# Exploring substitutions in a nanobody against a Fibrella PepSY domain-containing protein

Target, a PepSY domain-containing protein from Fibrella: MPQLTEQEVIKMAAQALQTHKMGFDPLEGFQARYVENKSLRDGQIDSVWIVSYVTPPSSFDQHDHFMYISDSRGEILYIITQSGYVG

Starting nanobody (both chains numbered sequentially): QVQLVESGGGLVQAGGSLRLSCAASGFDFSIYSAYWYRQAPGKEREWVAAINIGRGSTRYADSVKGRFTISRDNAKNTVYLQMNSLKPEDTAVYYCNVVLVTSYDDPYWYWGQGTQVTVSA

Here is the predicted structure of the unmutated complex.
Amino acid sequence: MPQLTEQEVIKMAAQALQTHKMGFDPLEGFQARYVENKSLRDGQIDSVWIVSYVTPPSSFDQHDHFMYISDSRGEILYIITQSGYVG
Amino acid sequence: QVQLVESGGGLVQAGGSLRLSCAASGFDFSIYSAYWYRQAPGKEREWVAAINIGRGSTRYADSVKGRFTISRDNAKNTVYLQMNSLKPEDTAVYYCNVVLVTSYDDPYWYWGQGTQVTVSA
Repeated sequence: MPQLTEQEVIKMAAQALQTHKMGFDPLEGFQARYVENKSLRDGQIDSVWIVSYVTPPSSFDQHDHFMYISDSRGEILYIITQSGYVG
Repeated sequence: QVQLVESGGGLVQAGGSLRLSCAASGFDFSIYSAYWYRQAPGKEREWVAAINIGRGSTRYADSVKGRFTISRDNAKNTVYLQMNSLKPEDTAVYYCNVVLVTSYDDPYWYWGQGTQVTVSA
């Protein structure tokens, strides 16, 4: 049972991208899915929201980004991209 | 373990059509997004088309808009590129690139080995 809502995590993701001057394609927007008991990058297990988006249309090579948000801690963990981890 | 196989390439006359397929084999995943790229001899690889499966959204490079259509068959884990009104400048090796997701693993990116498309004048 998630503690955060889909709308809350999408808002968190949008705000974090804006704060870090990172962009997303607003026409593609955000998708969010909840995963229980996910093994994280550091080997710990947590329930997370995975928020996906693509880089802005001005980017030559738009591609998917996946932002991990801990449901239990209410915080952004990291972003997984084609090139590796950010954050 | 996971394999992407492009098919459907070949030689075609200008104005003709080809349909490329990108089939993912292996289980415990679904395609989240798929991309087609192409690379002509002596040129950098360029993006051609993209599809996001969940949204059903599609995007195209300006050079192919109106001529190419990307689509999918979720049951077969296959993505297609319908190429119409082909021009000699479309000659290239075409690559699919997919983002795979599972219910329990991180997203993973796979590249196909490429399929040659040759458009003769």

All structures and binding effects described here were computed, not observed in experiments.

## Mutant 1: N52T, D105E, W109L

In the starting binder, N52 in CDR2 hydrogen-bonded to target Q31. In CDR3, D105 grazed target R33 and K38, while W109 lay against target F66, I80, T81 and Q82. Relative to the starting design, the substitutions were predicted to weaken the association greatly.

T52 hydrogen-bonded to target E28 instead, E105 stayed peripheral, and L109 reached only target Q82. Leucine probably covered too little of this largely hydrophobic patch, though the effects could not be separated.

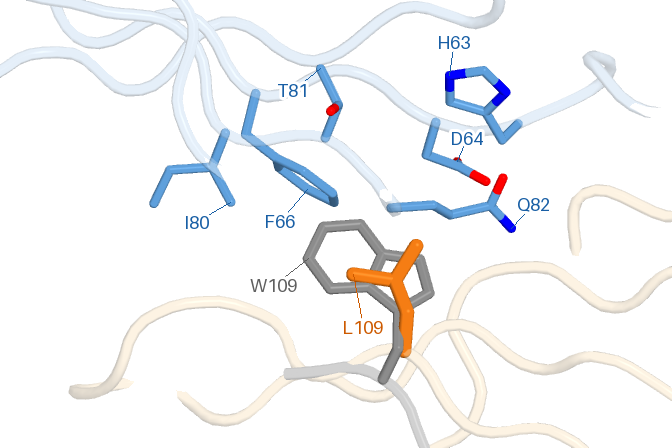
W109L near target F66, I80, T81 and Q82, with the old side chain gray, the new one orange and target residues blue. Only one of the repeated predictions is pictured each time, with dashes for its possible hydrogen bonds; the discussion ignores those that don't recur across predictions.

## Mutant 2: Y32S, S103D, D106E

Binder Y32 in CDR1 contacted target Q31, S52, D64 and F66, and S103 skimmed target R33 and V35. Binder D106 formed a salt bridge with target K38, hydrogen-bonded to Y68 and touched I80. With these substitutions adopted, the target was expected to be held more weakly.

S32 hardly reached the target, and E106 traded target K38 and Y68 for Y85. These losses apparently outweighed a new salt bridge from D103 to target R33.

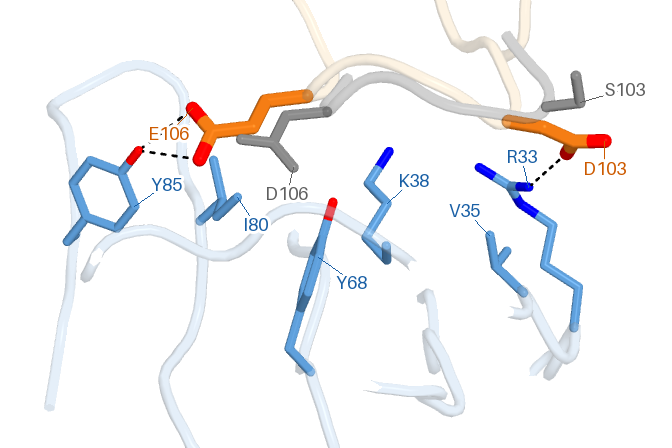
D106E and S103D with target R33, K38, Y68 and Y85.

## Mutant 3: N52F

Here binder N52, the hydrogen-bond partner of target Q31, alone became an aromatic residue. When this substitution was made, predicted binding went up, and the mutant became the current lead.

F52 rested against target E28, V54 and Q62, and the binder's framework W47 gained contact with target F60 and D61. Burying a ring against valine and the aliphatic parts of polar side chains probably repaid the hydrogen bonds lost from binder positions 52 and 32.

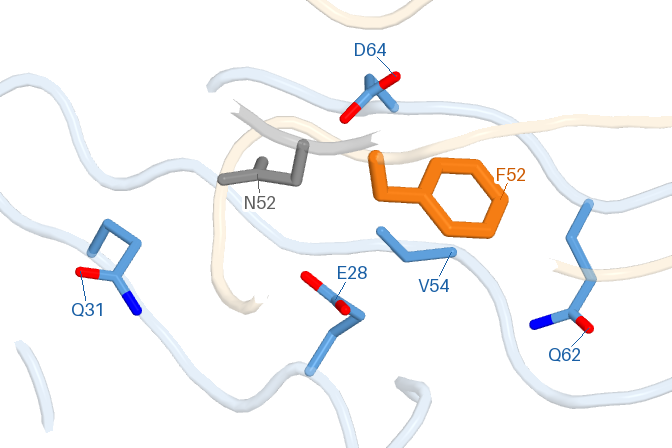
N52F among target E28, Q31, V54 and Q62.

## Mutant 4: I53R

Binder I53 in CDR2 leaned on target F66. Incorporating arginine left the predicted affinity about the same, and the current lead was kept.

R53 only brushed target E28 and Q31, while binder Y32 regained its hydrogen bond to target S52. Small gains and losses seemed to cancel.

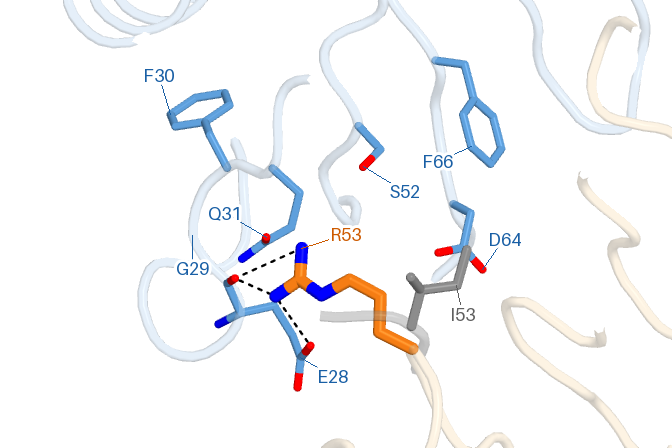
I53R near target E28, Q31 and F66.

## Mutant 5: I53R, T58P, V99L

The substitution at I53, next to target F66, was joined by two others. Binder T58 had no stable contact, and V99 in CDR3 sat against target D64 and F66. All told, this mutant was predicted to bind more strongly, and it became the current lead.

R53 lay against target Q31, P58 made no lasting contact, and L99 kept valine's partners. Leucine may have filled the space better, or proline may have stiffened the backbone. Since I53R alone had been neutral, the gain probably needed at least one of them.

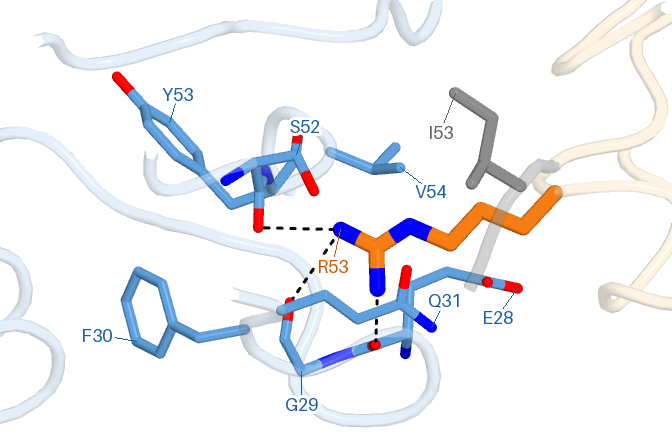
I53R beside target E28, Q31 and S52.

## Mutant 6: Y104W

Binder Y104 in CDR3 rested on target V35. Following its replacement with tryptophan, the binder was predicted to bind about as strongly as before, so the current lead stood.

W104 left target V35 and merely grazed K38, while binder R59 gained a salt bridge with target E28. The larger ring seemed to offer no net advantage.

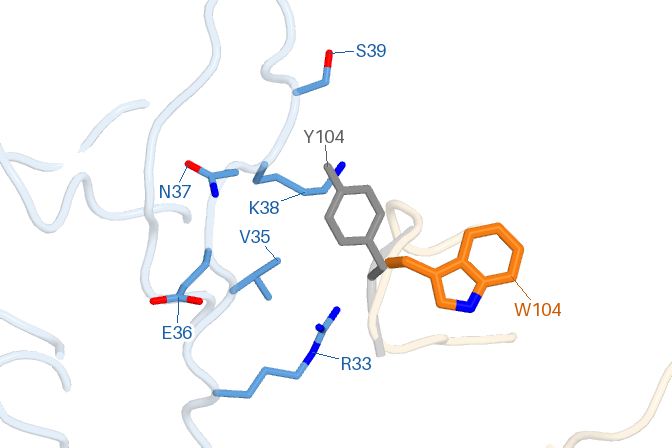
Y104W near target V35 and K38.

## Mutant 7: R53I, R59K

Binder R53 touched target Q31, while R59 formed a salt bridge with target D25 and hydrogen-bonded to Q62. Relative to the current lead, the pair greatly weakened the modelled association.

I53 made little contact, and K59 kept target D25 but lost Q62. Lysine preserves charge but lacks arginine's broad hydrogen-bonding group. That may have mattered, though R59K was never tested alone.

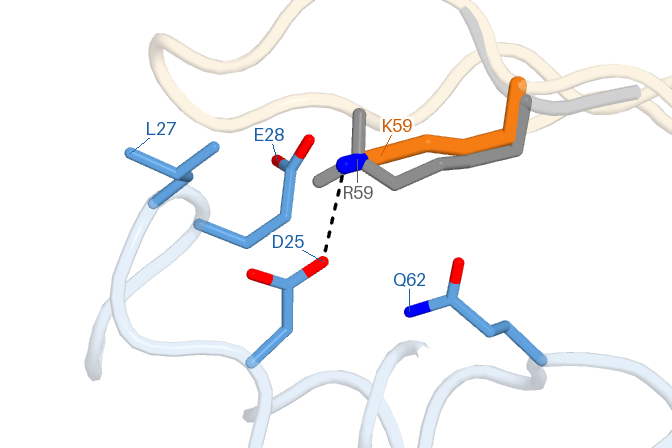
R59K with target D25, E28 and Q62.

## Mutant 8: D28T, T102S

Binder D28 in CDR1 had no persistent contact, and T102 in CDR3 hydrogen-bonded through its backbone to target R33. With both substitutions in place, the target was expected to be held more tightly, making this the current lead.

Neither position changed its contacts, so they offered no direct explanation. Elsewhere, binder W47 gained contact with target Q62, binder R59 formed a salt bridge with target E28, and binder D62 made a backbone hydrogen bond with target S59.

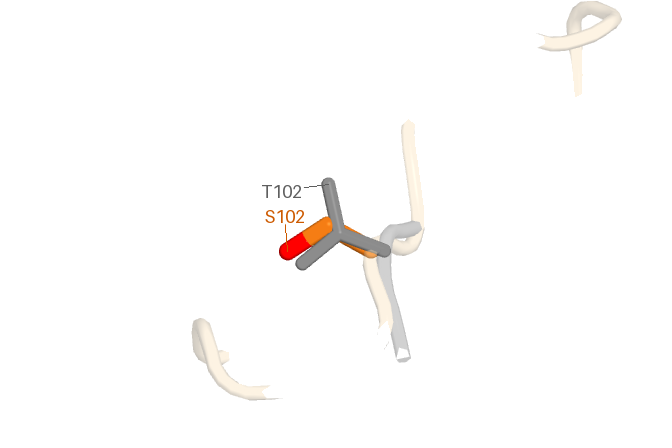
T102S, with no target residue near enough to be drawn.

## Mutant 9: W109S

Binder W109 spanned target D64, F66, I80, T81 and Q82. When serine took its place, predicted binding went down sharply.

S109 made no stable contact, and the hydrogen bond from binder Y37 to target Q82 also vanished. This single substitution suggested that the patch needed a broad hydrophobic side chain, consistent with mutant 1.

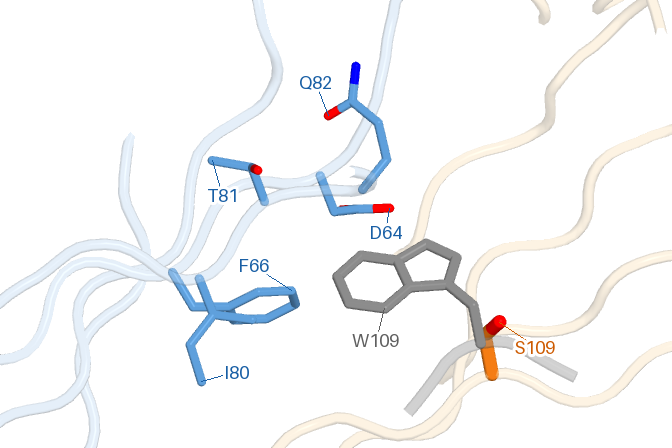
W109S opposite target F66, I80, T81 and Q82.

## Mutant 10: G56A

Binder G56 in CDR2 lay at the fringe of target E28. Incorporating alanine did not appreciably alter the predicted affinity, and it was not carried forward.

The added methyl touched target L27 and E28, but binder R59 lost its salt bridge to that glutamate, perhaps offsetting the gain.

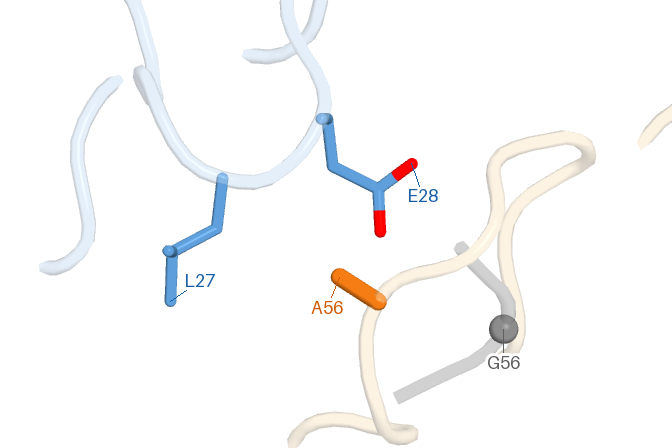
G56A beside target L27 and E28.

## Mutant 11: F52N

This substitution restored the original asparagine where binder F52 nestled among target E28, V54, Q62, H63 and D64. All told, the mutant was predicted to bind far more weakly.

N52 offered only a hydrogen bond to target D64, and binder W47, R59 and D62 each lost a polar interaction. As in mutant 3, the ring appeared to be worth more than a hydrogen bond.

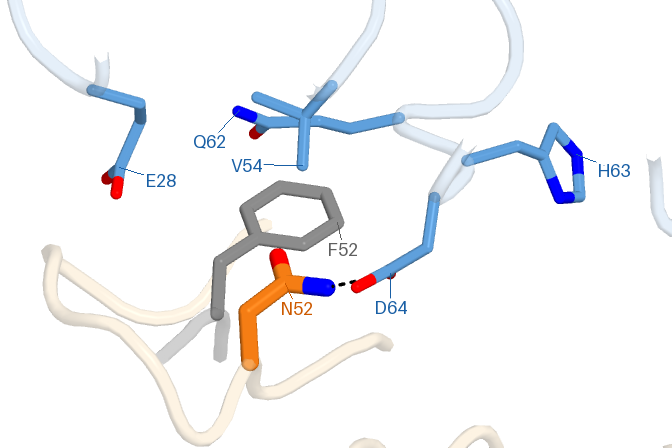
F52N among target E28, V54, Q62, H63 and D64.

## Mutant 12: F52Y, G54L

Binder F52 occupied the site around target V54, while nearby G54 in the binder scarcely met target E28. Following these substitutions, the binder was expected to bind more weakly.

Y52 hydrogen-bonded to target H63 but left Q62 and D64, and L54 reached target Q31. Binder Y32 and Y35 each lost a hydrogen bond. The added hydroxyl or the bulkier loop may have shifted the fit.

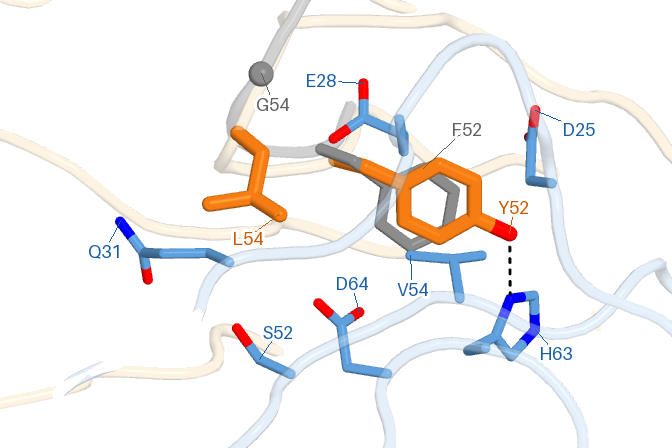
F52Y and G54L near target E28, Q31, V54 and H63.

## Mutant 13: N97H, P107G

In CDR3, binder N97 hydrogen-bonded to target Q82, and P107 sat on target F66 and I80. Relative to the current lead, these substitutions were computed to weaken the association severely.

H97 only skimmed target H63, and G107 had no lasting contact. Glycine removed a hydrophobic ring and probably loosened the loop, though the lost hydrogen bond could also have contributed.

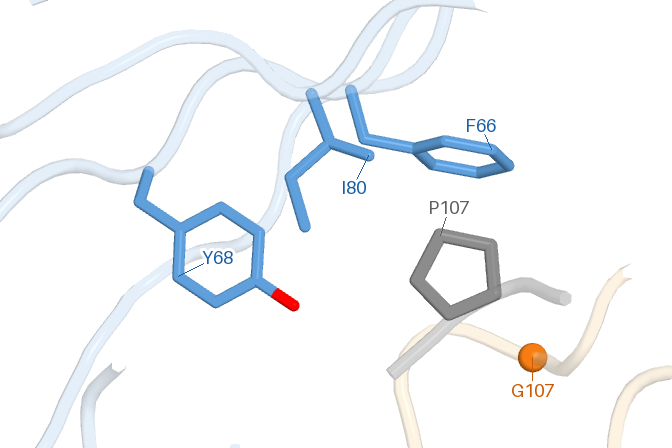
P107G opposite target F66, Y68 and I80.

## Mutant 14: D106F

Binder D106 paired with target K38, hydrogen-bonded to Y68 and touched I80. With phenylalanine there, the target was predicted to be held more weakly.

F106 kept only the contact with target I80. Along with mutant 2, this suggested that the site preferred a short carboxylate placed to meet both polar partners.

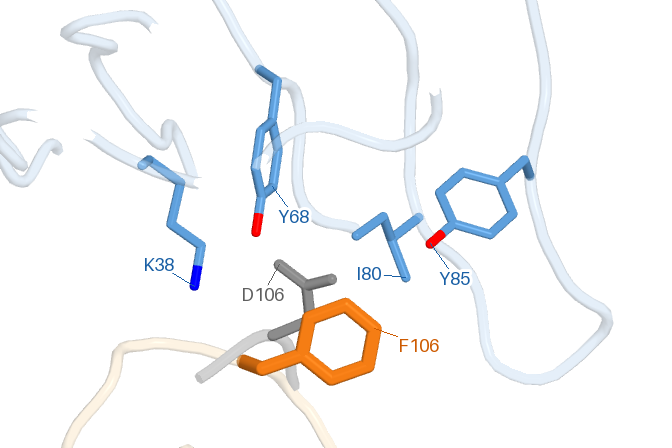
D106F with target K38, Y68, I80 and Y85.

## Mutant 15: Y35S, Y104V, W109S

Binder Y35 touched target H63 and hydrogen-bonded to the side chain and backbone of D64. Binder Y104 contacted target V35 and K38, and W109 covered the patch around target F66 and I80. When all three were made smaller, predicted binding fell steeply.

Both serines lost steady contact, and V104 barely reached target K38. W109S alone had caused a large predicted loss, so the cost of the other substitutions remained unclear.

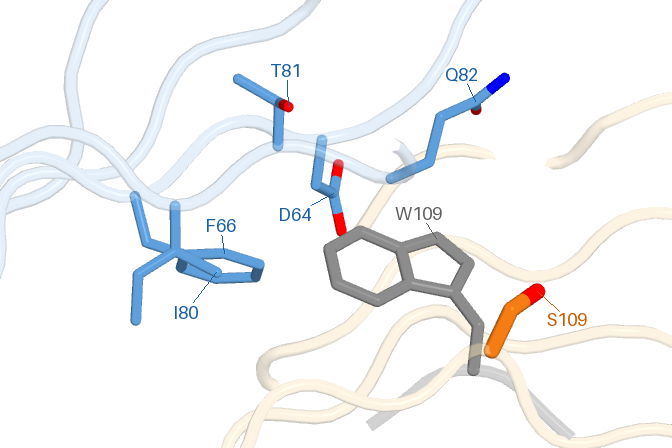
W109S facing target D64, F66, I80 and Q82.

## Mutant 16: F52N, G54H

These substitutions replaced binder F52, lodged between target E28, V54 and H63, and binder G54, just within reach of target E28. Incorporating them greatly reduced the predicted affinity.

N52 again hydrogen-bonded to target D64, and H54 found no stable partner. The histidine evidently did not compensate for the missing phenylalanine.

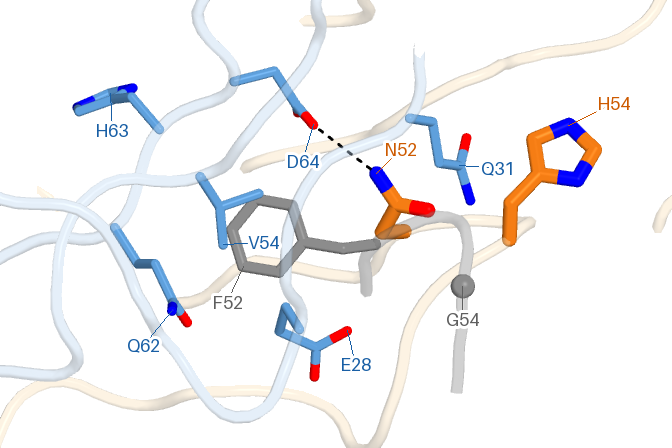
F52N and G54H near target E28, Q31, V54 and D64.

## Mutant 17: S33P

Binder S33 in CDR1 hydrogen-bonded to target D64. All told, the proline mutant bound far more weakly in the prediction.

P33 touched target D64 but could not donate a hydrogen bond, and neighboring binder Y32 lost target S52 and F66. Proline probably left the carboxylate less well satisfied and may have distorted the loop.

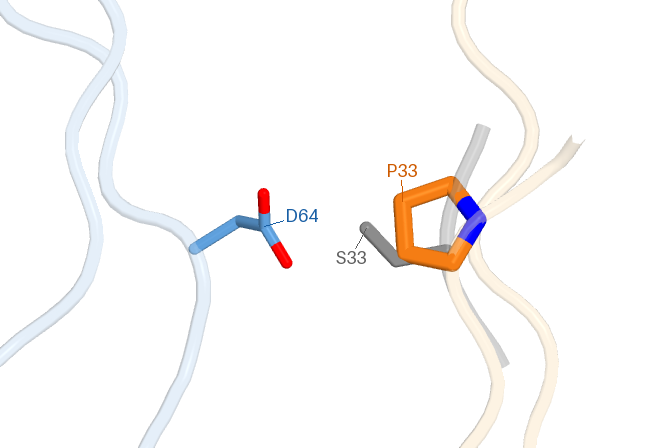
S33P beside target D64.

## Mutant 18: F52Y, L99Y

Binder F52 contacted target E28, V54 and Q62 through D64, while L99 lay against target D64 and F66. Following the two tyrosine substitutions, the binder was predicted to bind much more weakly.

Y52 retained only target E28 and V54, and Y99 only target F66. Both larger, more polar side chains may have fitted poorly, but neither was tested alone.

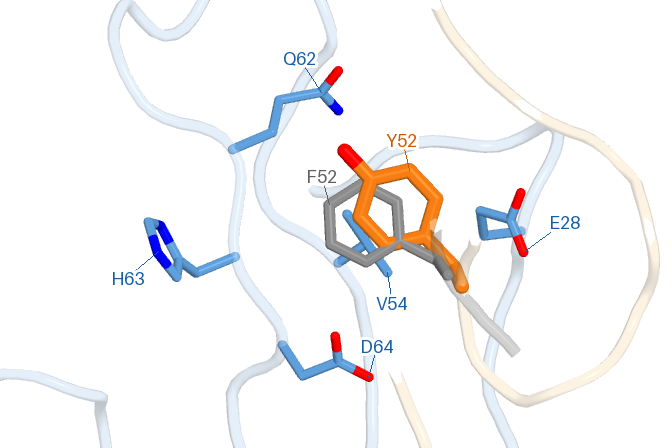
F52Y among target E28, V54, Q62, H63 and D64.

## What the predictions favor

The best design was mutant 8, carrying D28T, N52F, I53R, T58P, V99L and T102S. It was predicted to bind far more strongly than the starting nanobody, with a confidently modelled interface.

Final sequence: QVQLVESGGGLVQAGGSLRLSCAASGFTFSIYSAYWYRQAPGKEREWVAAIFRGRGSPRYADSVKGRFTISRDNAKNTVYLQMNSLKPEDTAVYYCNVLLVSSYDDPYWYWGQGTQVTVSA

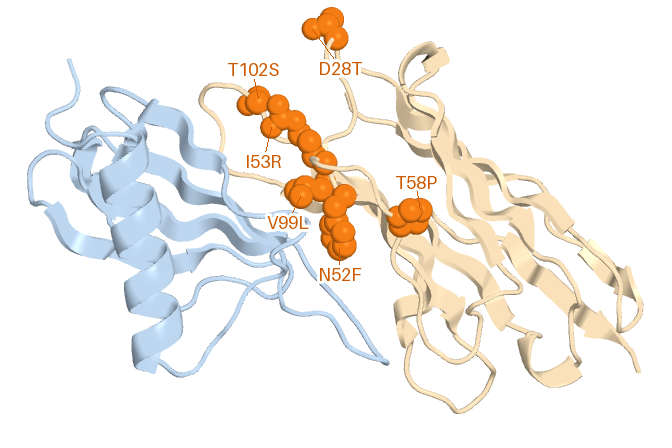
The final complex, with the target pale blue, the binder pale orange and side chains that differ from the start as orange spheres.

The predictions favored two aromatic anchors in the binder: F52 against target V54 and its neighbors, and W109 across target F66, I80, T81 and Q82. Single substitutions also supported a small hydrogen-bond donor at binder position 33 for target D64, and aspartate at 106 for target K38 and Y68.

Combined substitutions gave less certain support to the binder's Y32, L99 and P107 around target F66, Y35 at target D64, N97 at target Q82, and R59 at target D25, E28 and Q62. Binder positions 53, 56 and 104 tolerated the single substitutions tried.

The predictions argued against shrinking either anchor, placing proline at binder position 33 or removing the charge at 106. Even conservative changes such as F52Y, R59K and D106E appeared only in mutants with weaker predicted binding, so this target seemed to want the right shape as well as the right chemistry.